Q: What sort of surface does the binder cover?

A: A mostly helical patch, with a little adjoining loop, on an immunity protein 30 domain-containing protein from Clostridium. It mixes acidic, polar and hydrophobic side chains. The structures and the effects on binding discussed here are all computational predictions, with nothing measured.

Q: The binder is a nanobody, and both chains are numbered sequentially, without an antibody numbering scheme.

Target: MSFVEQIEVNRLAVLCGIFSKEELIKFLDKIIANLDEPPYEIIEASLVFNSNMQDALHILRDYFYRRNGDDLNIHKELLHIISDKYQANEININDSIYYLDNLMKEANLDNEITSIINYLSDGLYLAEQKIYGDLETIEDEFIKFILKY

Starting binder: QVQLVESGGGLVQPGGSLRLSCAASGFKYVPFRMAWFRQAPGKEREGVSWLRTNSGSTTYVDSVKDRFTISRHNANNTVYLQMNMLKPEDTAIYYCAAATEYSKDKGASGFDYWGQGTQVTVSS

A model of the two together, with the target as the first chain:
Amino acid sequence: MSFVEQIEVNRLAVLCGIFSKEELIKFLDKIIANLDEPPYEIIEASLVFNSNMQDALHILRDYFYRRNGDDLNIHKELLHIISDKYQANEININDSIYYLDNLMKEANLDNEITSIINYLSDGLYLAEQKIYGDLETIEDEFIKFILKY
Amino acid sequence: QVQLVESGGGLVQPGGSLRLSCAASGFKYVPFRMAWFRQAPGKEREGVSWLRTNSGSTTYVDSVKDRFTISRHNANNTVYLQMNMLKPEDTAIYYCAAATEYSKDKGASGFDYWGQGTQVTVSS
Repeated sequence: MSFVEQIEVNRLAVLCGIFSKEELIKFLDKIIANLDEPPYEIIEASLVFNSNMQDALHILRDYFYRRNGDDLNIHKELLHIISDKYQANEININDSIYYLDNLMKEANLDNEITSIINYLSDGLYLAEQKIYGDLETIEDEFIKFILKY
Repeated sequence: QVQLVESGGGLVQPGGSLRLSCAASGFKYVPFRMAWFRQAPGKEREGVSWLRTNSGSTTYVDSVKDRFTISRHNANNTVYLQMNMLKPEDTAIYYCAAATEYSKDKGASGFDYWGQGTQVTVSS
């Protein structure tokens, strides 16, 4: 995965809530330290990050967009990050679906994936409110989905 | 490397209580399900209580419902079985089990890691 793609993964992970802003700062600093000529946009994003995080995130998105990066690898990597954290029990099903809902809002996911996320999000809400279904069934469907990644 | 170690078994009078512990170590990922099974002399191993580790959902065999409680403590990777109102028919070797591969099978074949067992004896 190129560093351009890794930047977009980290940007979306922060926007979804999977990563902290401190993790993104550390990642940008690592890129700057490891390149002979770091892109100006990455330096600028790092410099303004603490005073205006939204401007920094905008700079990073424009940087990625102008390079015509492949969204499929990025979306799969984000789904994998969620899958790995869930399997490690670092996040529960509620956290996982929350991050998936945010990812769906921040990225143009494939329609099939969006459909499944909406189904799981609605199903979890209905089961938790004791309106329809049960939590075990929704967790089974979630596991079936997330283990693909 | 993966290890499940039971403790807390012993001799108790009818109506008494015991708390079994299962210390889990060496797993790459937290198992999908943890369970307690038991085997009385001359009988097949039977499931007693099941815990879905992420959601915390629990189920019990009818014979122990409202008397036994399965729980998990994330900080020390330990699964417990609180056993109250013990009866002579609860006498068995109790085994901790883990399922690291997803399966709907709650029977013994659905579990890939086992402890060595701890004896519980309920004697009048």

Each trial alters the working design, meaning the best so far. The first is N54H, in the binder's CDR2. The starting binder has no reliable modelled placement, so N54 has no known partners. Does the mutation favour or disfavour binding?

A: It strongly favours predicted binding and enters the working design. H54 lies against the target's Y86, Q87 and N89, hydrogen bonding to the Y86 backbone and to N89. A compact ring that can both pack and hydrogen bond probably suits this polar junction of helix and loop.

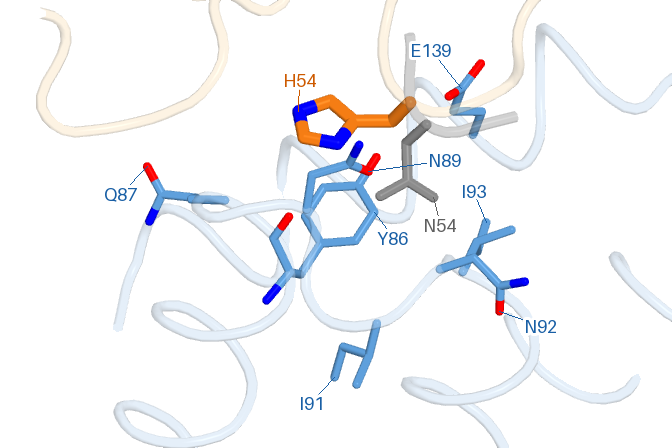
The binder's N54H near target Y86, Q87 and N89, with the old side chain gray, the new one orange and target residues blue. Dashes in these pictures mark polar contacts in a single prediction; the text goes by what most predictions agree on, which may be fewer bonds.

Q: The binder's neighbouring S55 hydrogen bonds to target E139. Is it true that S55R would leave binding unaffected?

A: No, predicted binding drops, so serine stays. R55 forms a salt bridge with E139 and rests against it and target L135. The charges match, but that may not repay the cost of confining a long, flexible side chain.

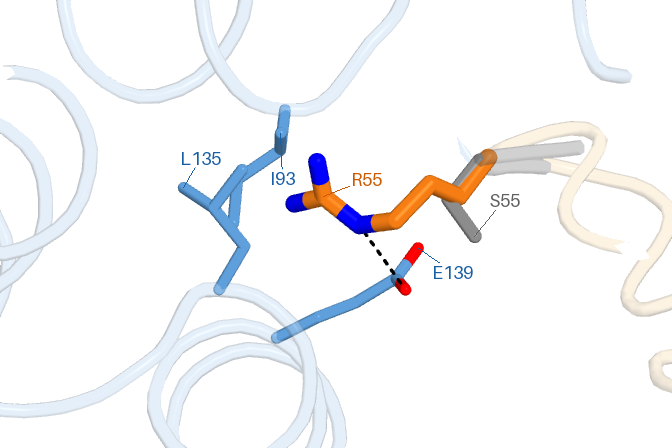
S55R beside target L135 and E139.

Q: Next is S57G/Y102L. The binder's S57, in CDR2, has no lasting target contact, while its Y102, in CDR3, hydrogen bonds to target D140 and lies against D140 and I143. True or false: the binder now binds less well than the working design.

A: False; it is predicted to bind better, and both mutations are carried forward. G57 also makes no consistent contact. L102 gives up the hydrogen bond but sits against the target's D140, I143 and K144. Leucine may fit this helix face better, or glycine may ease the shape of CDR2; the pair leaves the credit undivided.

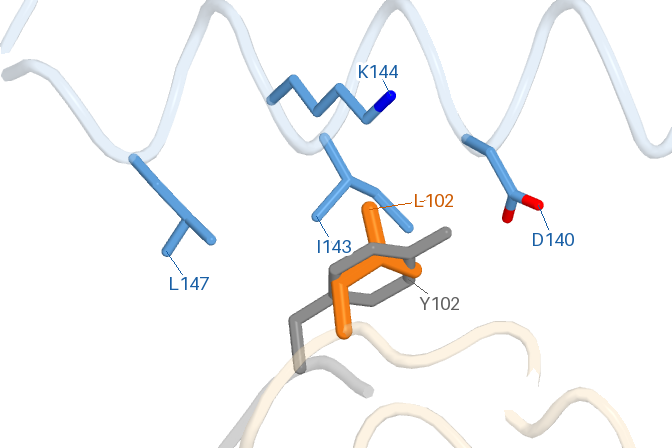
Y102L with target D140, I143 and K144.

Q: In CDR1, the binder's F32 rests on target I143 and L147. Would F32L compromise the hold on the target?

A: Unlikely; the modelled hold tightens, and F32L joins the working design. L32 touches only I143, while the binder's framework residue N74 gains a hydrogen bond to target N89. Perhaps the smaller side chain lets the whole binder sit more comfortably.

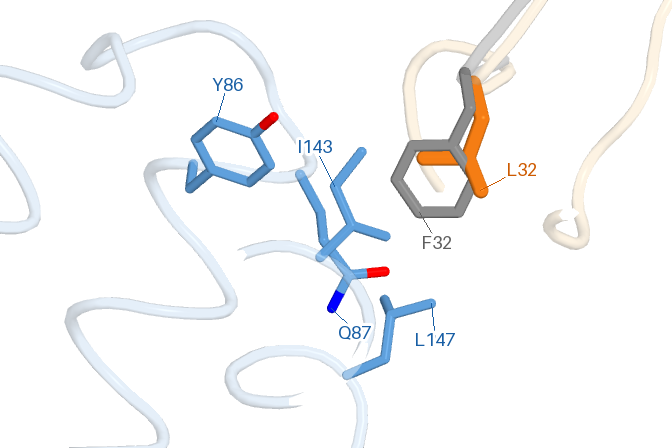
F32L near target I143 and L147.

Q: That leaves the binder's L32 against target I143. Comment on whether L32Y favours or disfavours binding.

A: It heavily disfavours binding in the prediction and is dropped. Y32 still meets I143 and hydrogen bonds to target Q87, and the binder's S55 adds a backbone hydrogen bond to E139. But the binder's R52 loses its salt bridge to target E136, and its L102 leaves D140. As with phenylalanine, a ring here may be too bulky for the neighbouring loops to seat well.

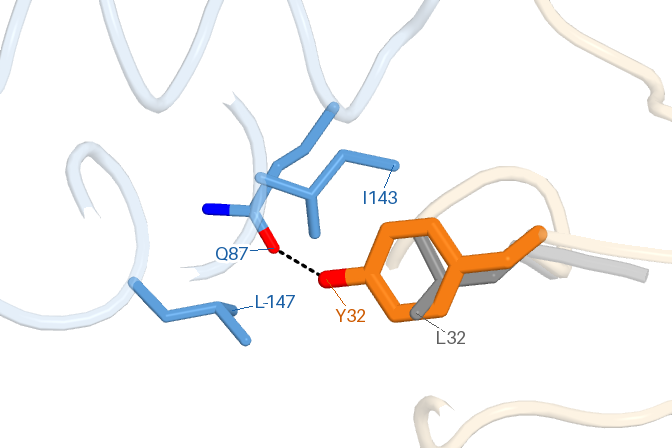
L32Y with target Q87, I143 and L147.

Q: The binder's Y29, in CDR1, hydrogen bonds to target D84 and lies across D84, Q87 and A88. Would Y29W leave binding unchanged?

A: No, binding is expected to fall, and tyrosine remains. W29 covers the same residues but hydrogen bonds to Q87 instead of D84. The binder's V30 and N74 both lose touch with target N89, suggesting that the larger ring nudges this edge of the interface out of place.

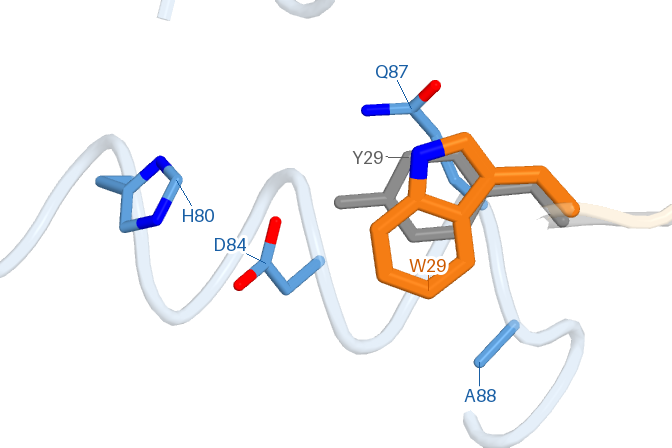
Y29W against target D84, Q87 and A88.

Q: Back to the binder's S55 and its hydrogen bond to target E139. True or false: with S55H, the binder no longer binds as well as the working design.

A: True, it is predicted to bind less well, so the mutation is set aside. H55 leans on E139 and hydrogen bonds to it through the backbone. Since arginine also fell short, a small hydroxyl side chain seems the better fit.

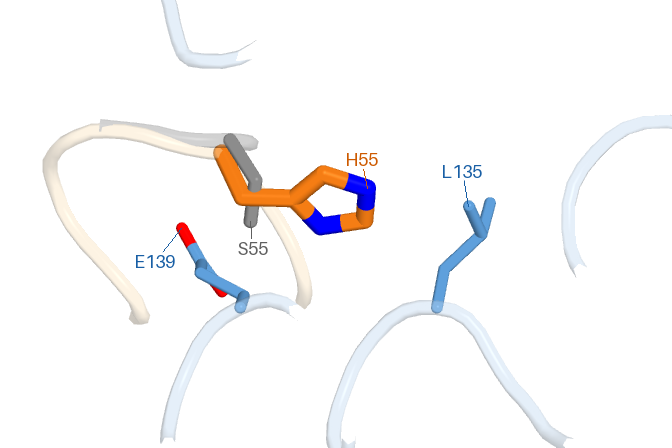
S55H beside target L135 and E139.

Q: In the working design, the binder's H54 hydrogen bonds to the backbone of target Y86 and Q87 and touches Y86 and N89, while its S55 bonds to E139. Is H54Y/S55K likely to compromise the hold?

A: Yes, severely, by the prediction, and neither is kept. The binder adopts a different placement. Y54 meets target L126 and I131, while K55 forms a salt bridge with D101, hydrogen bonds to S121 and lies against Y125. These contacts probably make a poor substitute for the original site, though neither mutation can be blamed alone.

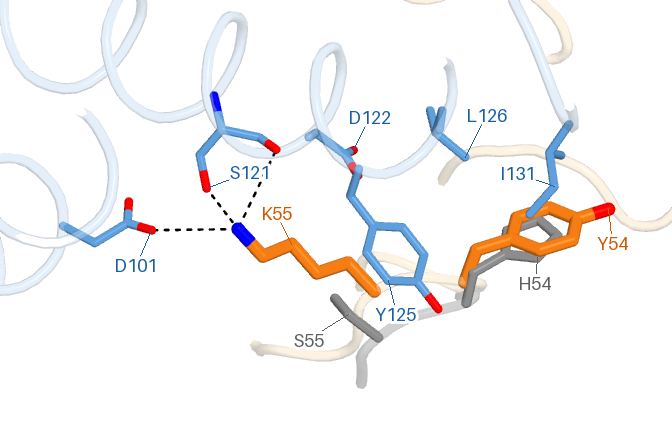
H54Y/S55K with the two binders superimposed, showing target D101, S121, Y125, L126 and I131.

Q: The binder's Y29 bonds to target D84 and covers D84, Q87 and A88. Does Y29R help or hinder binding?

A: It greatly hinders predicted binding and is discarded. R29 makes a salt bridge with D84 but packs only against Q87. The binder's V30 and H54 lose their hydrogen bonds to the Q87 backbone, and its N74 loses the one to N89. The ring's broad face seems to support nearby contacts in a way that charge pairing cannot.

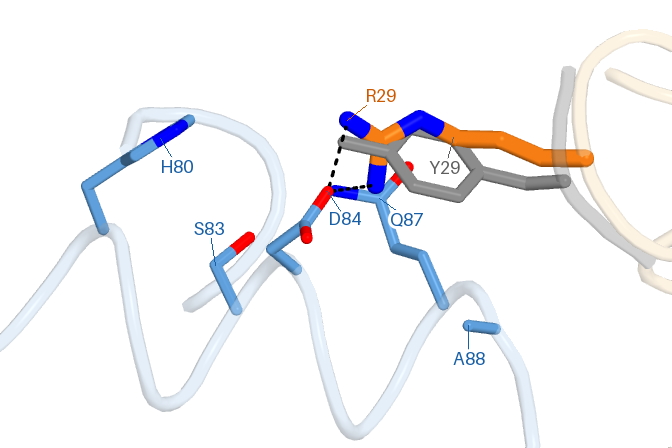
Y29R near target D84, Q87 and A88.

Q: Consider H54L/S55Y, where the binder's histidine engages target Y86, Q87 and N89 and its serine engages E139. Is it true that binding would be unaffected?

A: No, predicted binding falls steeply, and the pair is rejected. There is no dependable placement from which to read new contacts. Leucine lacks histidine's hydrogen bonding groups and tyrosine is much larger than serine, so either or both could be responsible.

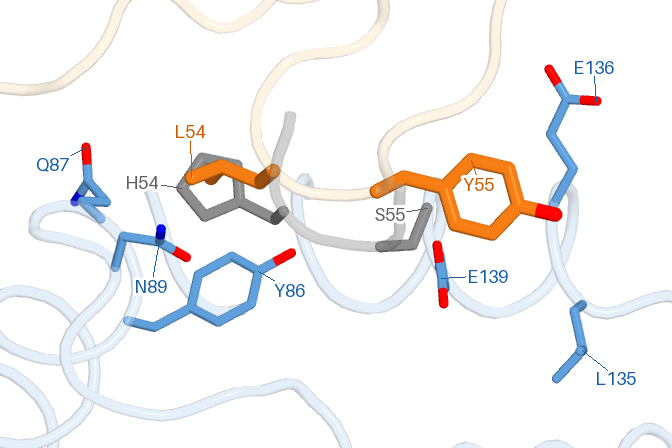
H54L/S55Y with target Y86, Q87, N89 and E139.

Q: The binder's L32 sits on target I143. True or false: L32V binds less well than the working design.

A: True, as modelled, so leucine stays. V32 only grazes I143 and L147. The binder's S55 gains a backbone hydrogen bond to E139, but its V30 and N74 let go of target N89, and H54 loses the Q87 backbone. Valine appears too short, just as the aromatic rings appear too large.

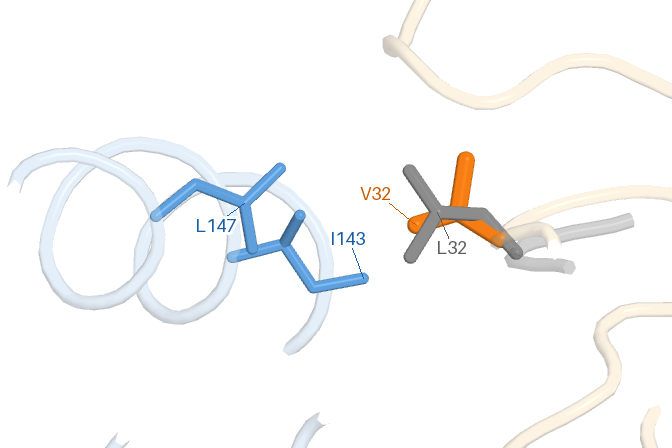
L32V near target I143 and L147.

Q: The binder's R52, in CDR2, lies against target E136 and forms salt bridges with E136, E139 and D140. Would R52L loosen the hold?

A: Yes, the expected hold is far weaker, and arginine is retained. The variant has no trustworthy placement. Leucine offers the acidic cluster neither charge nor hydrogen bonds, which probably removes a main anchor.

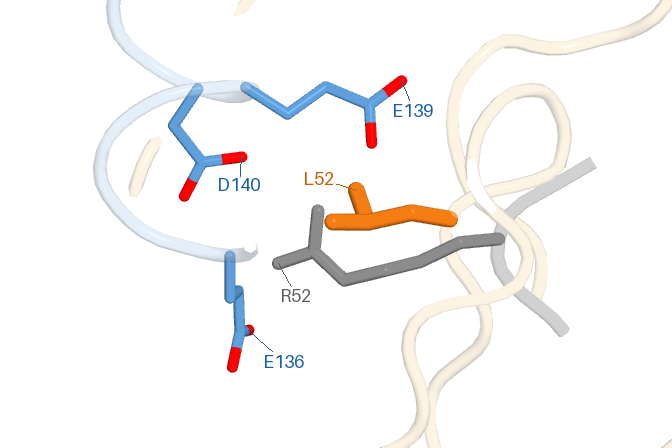
R52L facing target E136, E139 and D140.

Q: What of Y29E, replacing the binder's ring that lies over target D84, Q87 and A88 and bonds to D84? Does it favour or disfavour binding?

A: It sharply disfavours computed binding and is not taken up. Again the binder finds no convincing placement. Glutamate removes the ring and would put a negative charge near D84, probably adding repulsion to lost packing.

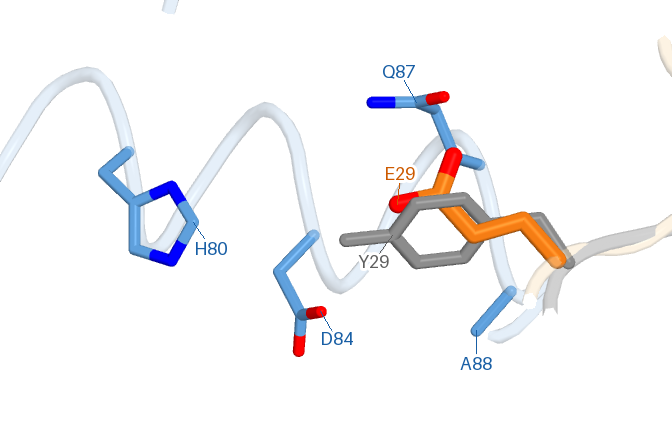
Y29E overlaid on the working design's placement, with target D84, Q87 and A88.

Q: The binder's V30, in CDR1, shares a backbone-to-backbone hydrogen bond with target Q87 and touches N89. Is it true that V30T would leave binding unaffected?

A: Yes, predicted binding is essentially the same, and the working design keeps valine. T30 preserves the backbone bond, although neither it nor the binder's N74 retains contact with N89. The backbone probably matters most here, and threonine is close to valine in shape.

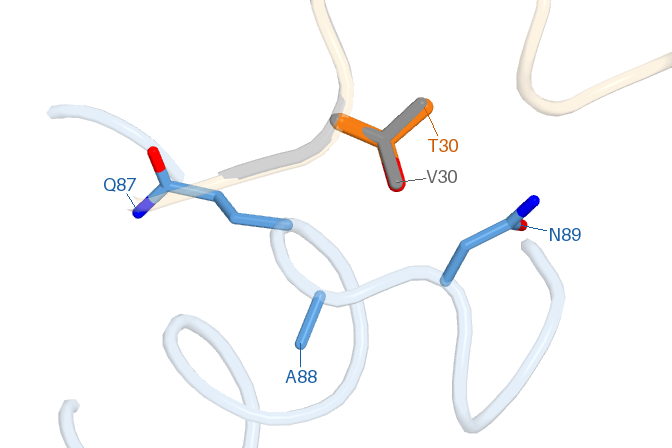
V30T beside target Q87, A88 and N89.

Q: Take the binder's Y29 again, with its bond to target D84 and its contact with Q87 and A88. True or false: Y29Q falls short of the working design.

A: True, it is predicted to bind far less well and is dropped. Q29 has no stable contact, and the binder shifts. Its V30 leaves target Q87 and N89 and its L32 leaves I143, while its K104 gains a salt bridge to target E141. Glutamine is neutral, so missing the ring seems costly even without charge repulsion.

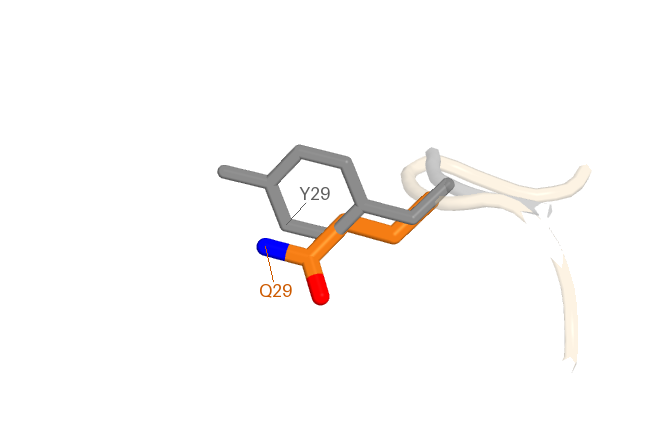
Y29Q with the two binders superimposed and no target residue near enough to draw.

Q: Now H54Q/L102W. The binder's H54 bonds to the backbone of target Y86 and Q87 and touches N89, and its L102 rests on D140 and I143. Would the pair compromise the hold?

A: Yes, the modelled hold weakens greatly, and both are left behind. Q54 touches Y86 and hydrogen bonds to N89, without histidine's bonds to the backbone. W102 meets I143 and bonds to the D140 backbone. The binder's S55 gains a backbone bond to E139, but V30 loses target Q87 and N89, and N74 loses N89. Weaker anchoring at 54, extra bulk at 102, or both may explain it.

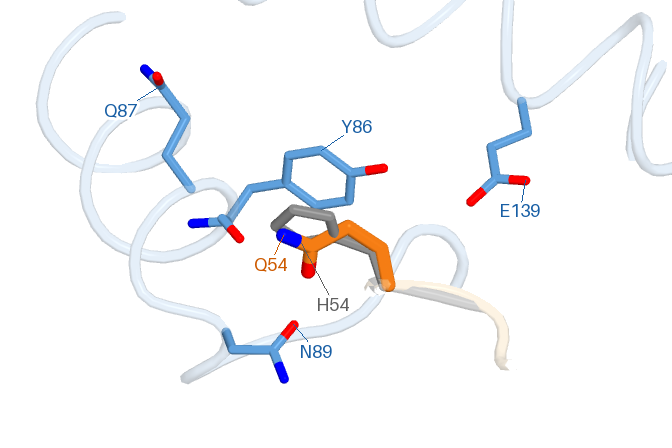
H54Q near target Y86, Q87 and N89.

Q: Comment on H54Y alone, replacing the binder's histidine that touches target Y86 and N89 and bonds to the Y86 and Q87 backbone. Is it favourable or unfavourable?

A: It is unfavourable for predicted binding, so histidine stays. Y54 lies against Y86 and Q87 without those hydrogen bonds. The binder's Y29 also loses target A88, and its V30 loses N89. A ring alone seems insufficient without histidine's size and well-placed nitrogens. The setback is smaller than with H54Y/S55K, implying that lysine added to that loss.

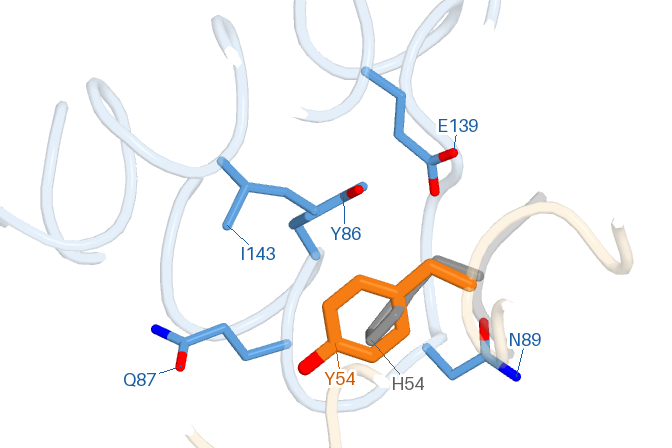
H54Y with target Y86, Q87 and N89.

Q: The binder's R52 pairs with target E136, E139 and D140. Would R52K leave binding as it is?

A: No, predicted binding drops a long way, and arginine remains. K52 still lies against E136 and pairs with E136 and D140, but misses E139. The binder's R33, in CDR1, also loses its salt bridge to D140. Arginine's broad guanidinium group probably spans the cluster in a way that lysine's single amino group cannot.

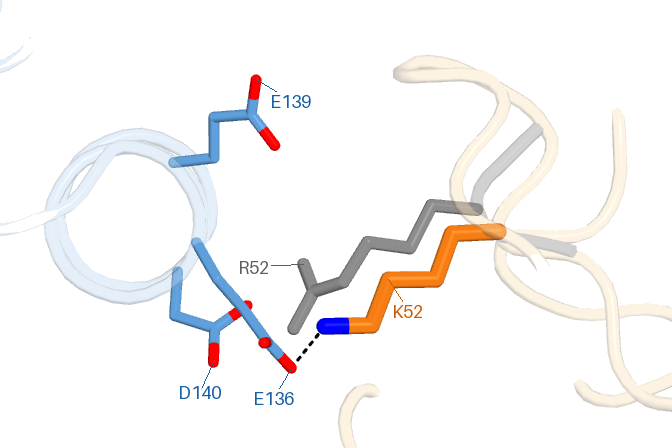
R52K facing target E136, E139 and D140.

Q: Which design comes out best overall?

A: The one carrying F32L/N54H/S57G/Y102L. It has a confidently modelled interface and is predicted to bind far better than the start.

Final binder: QVQLVESGGGLVQPGGSLRLSCAASGFKYVPLRMAWFRQAPGKEREGVSWLRTHSGGTTYVDSVKDRFTISRHNANNTVYLQMNMLKPEDTAIYYCAAATELSKDKGASGFDYWGQGTQVTVSS

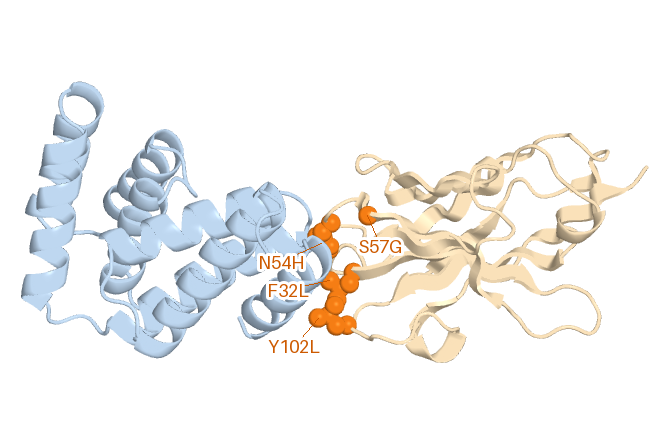
The whole final complex, with the target pale blue, the binder pale orange and the side chains changed from the start as orange spheres.

Q: What does this target want from a binder?

A: The predictions favour a binder that grips two neighbouring patches. At the target's acidic E136, E139 and D140, they favour arginine at binder position 52 and a small serine at 55. The binder's R33 also pairs with D140, though it is never varied. Beside these, target I143 suits a medium-sized hydrophobic side chain, with leucine best among those tried at binder position 32. Leucine at 102 also sits there, but its benefit cannot be separated from that of glycine at 57.

Along the target's D84 to N89, the predictions favour tyrosine at binder position 29 for packing and its bond to D84, and histidine at 54 for bonding to the backbone. Position 30 contributes its own backbone and accepts valine or threonine.

They argue against losing the ring at 29, adding bulk at 55, going larger or smaller than leucine at 32, and treating lysine as a stand-in for arginine at 52. Even on this acidic surface, a new salt bridge is no guarantee of better predicted binding if it displaces a side chain that already fits.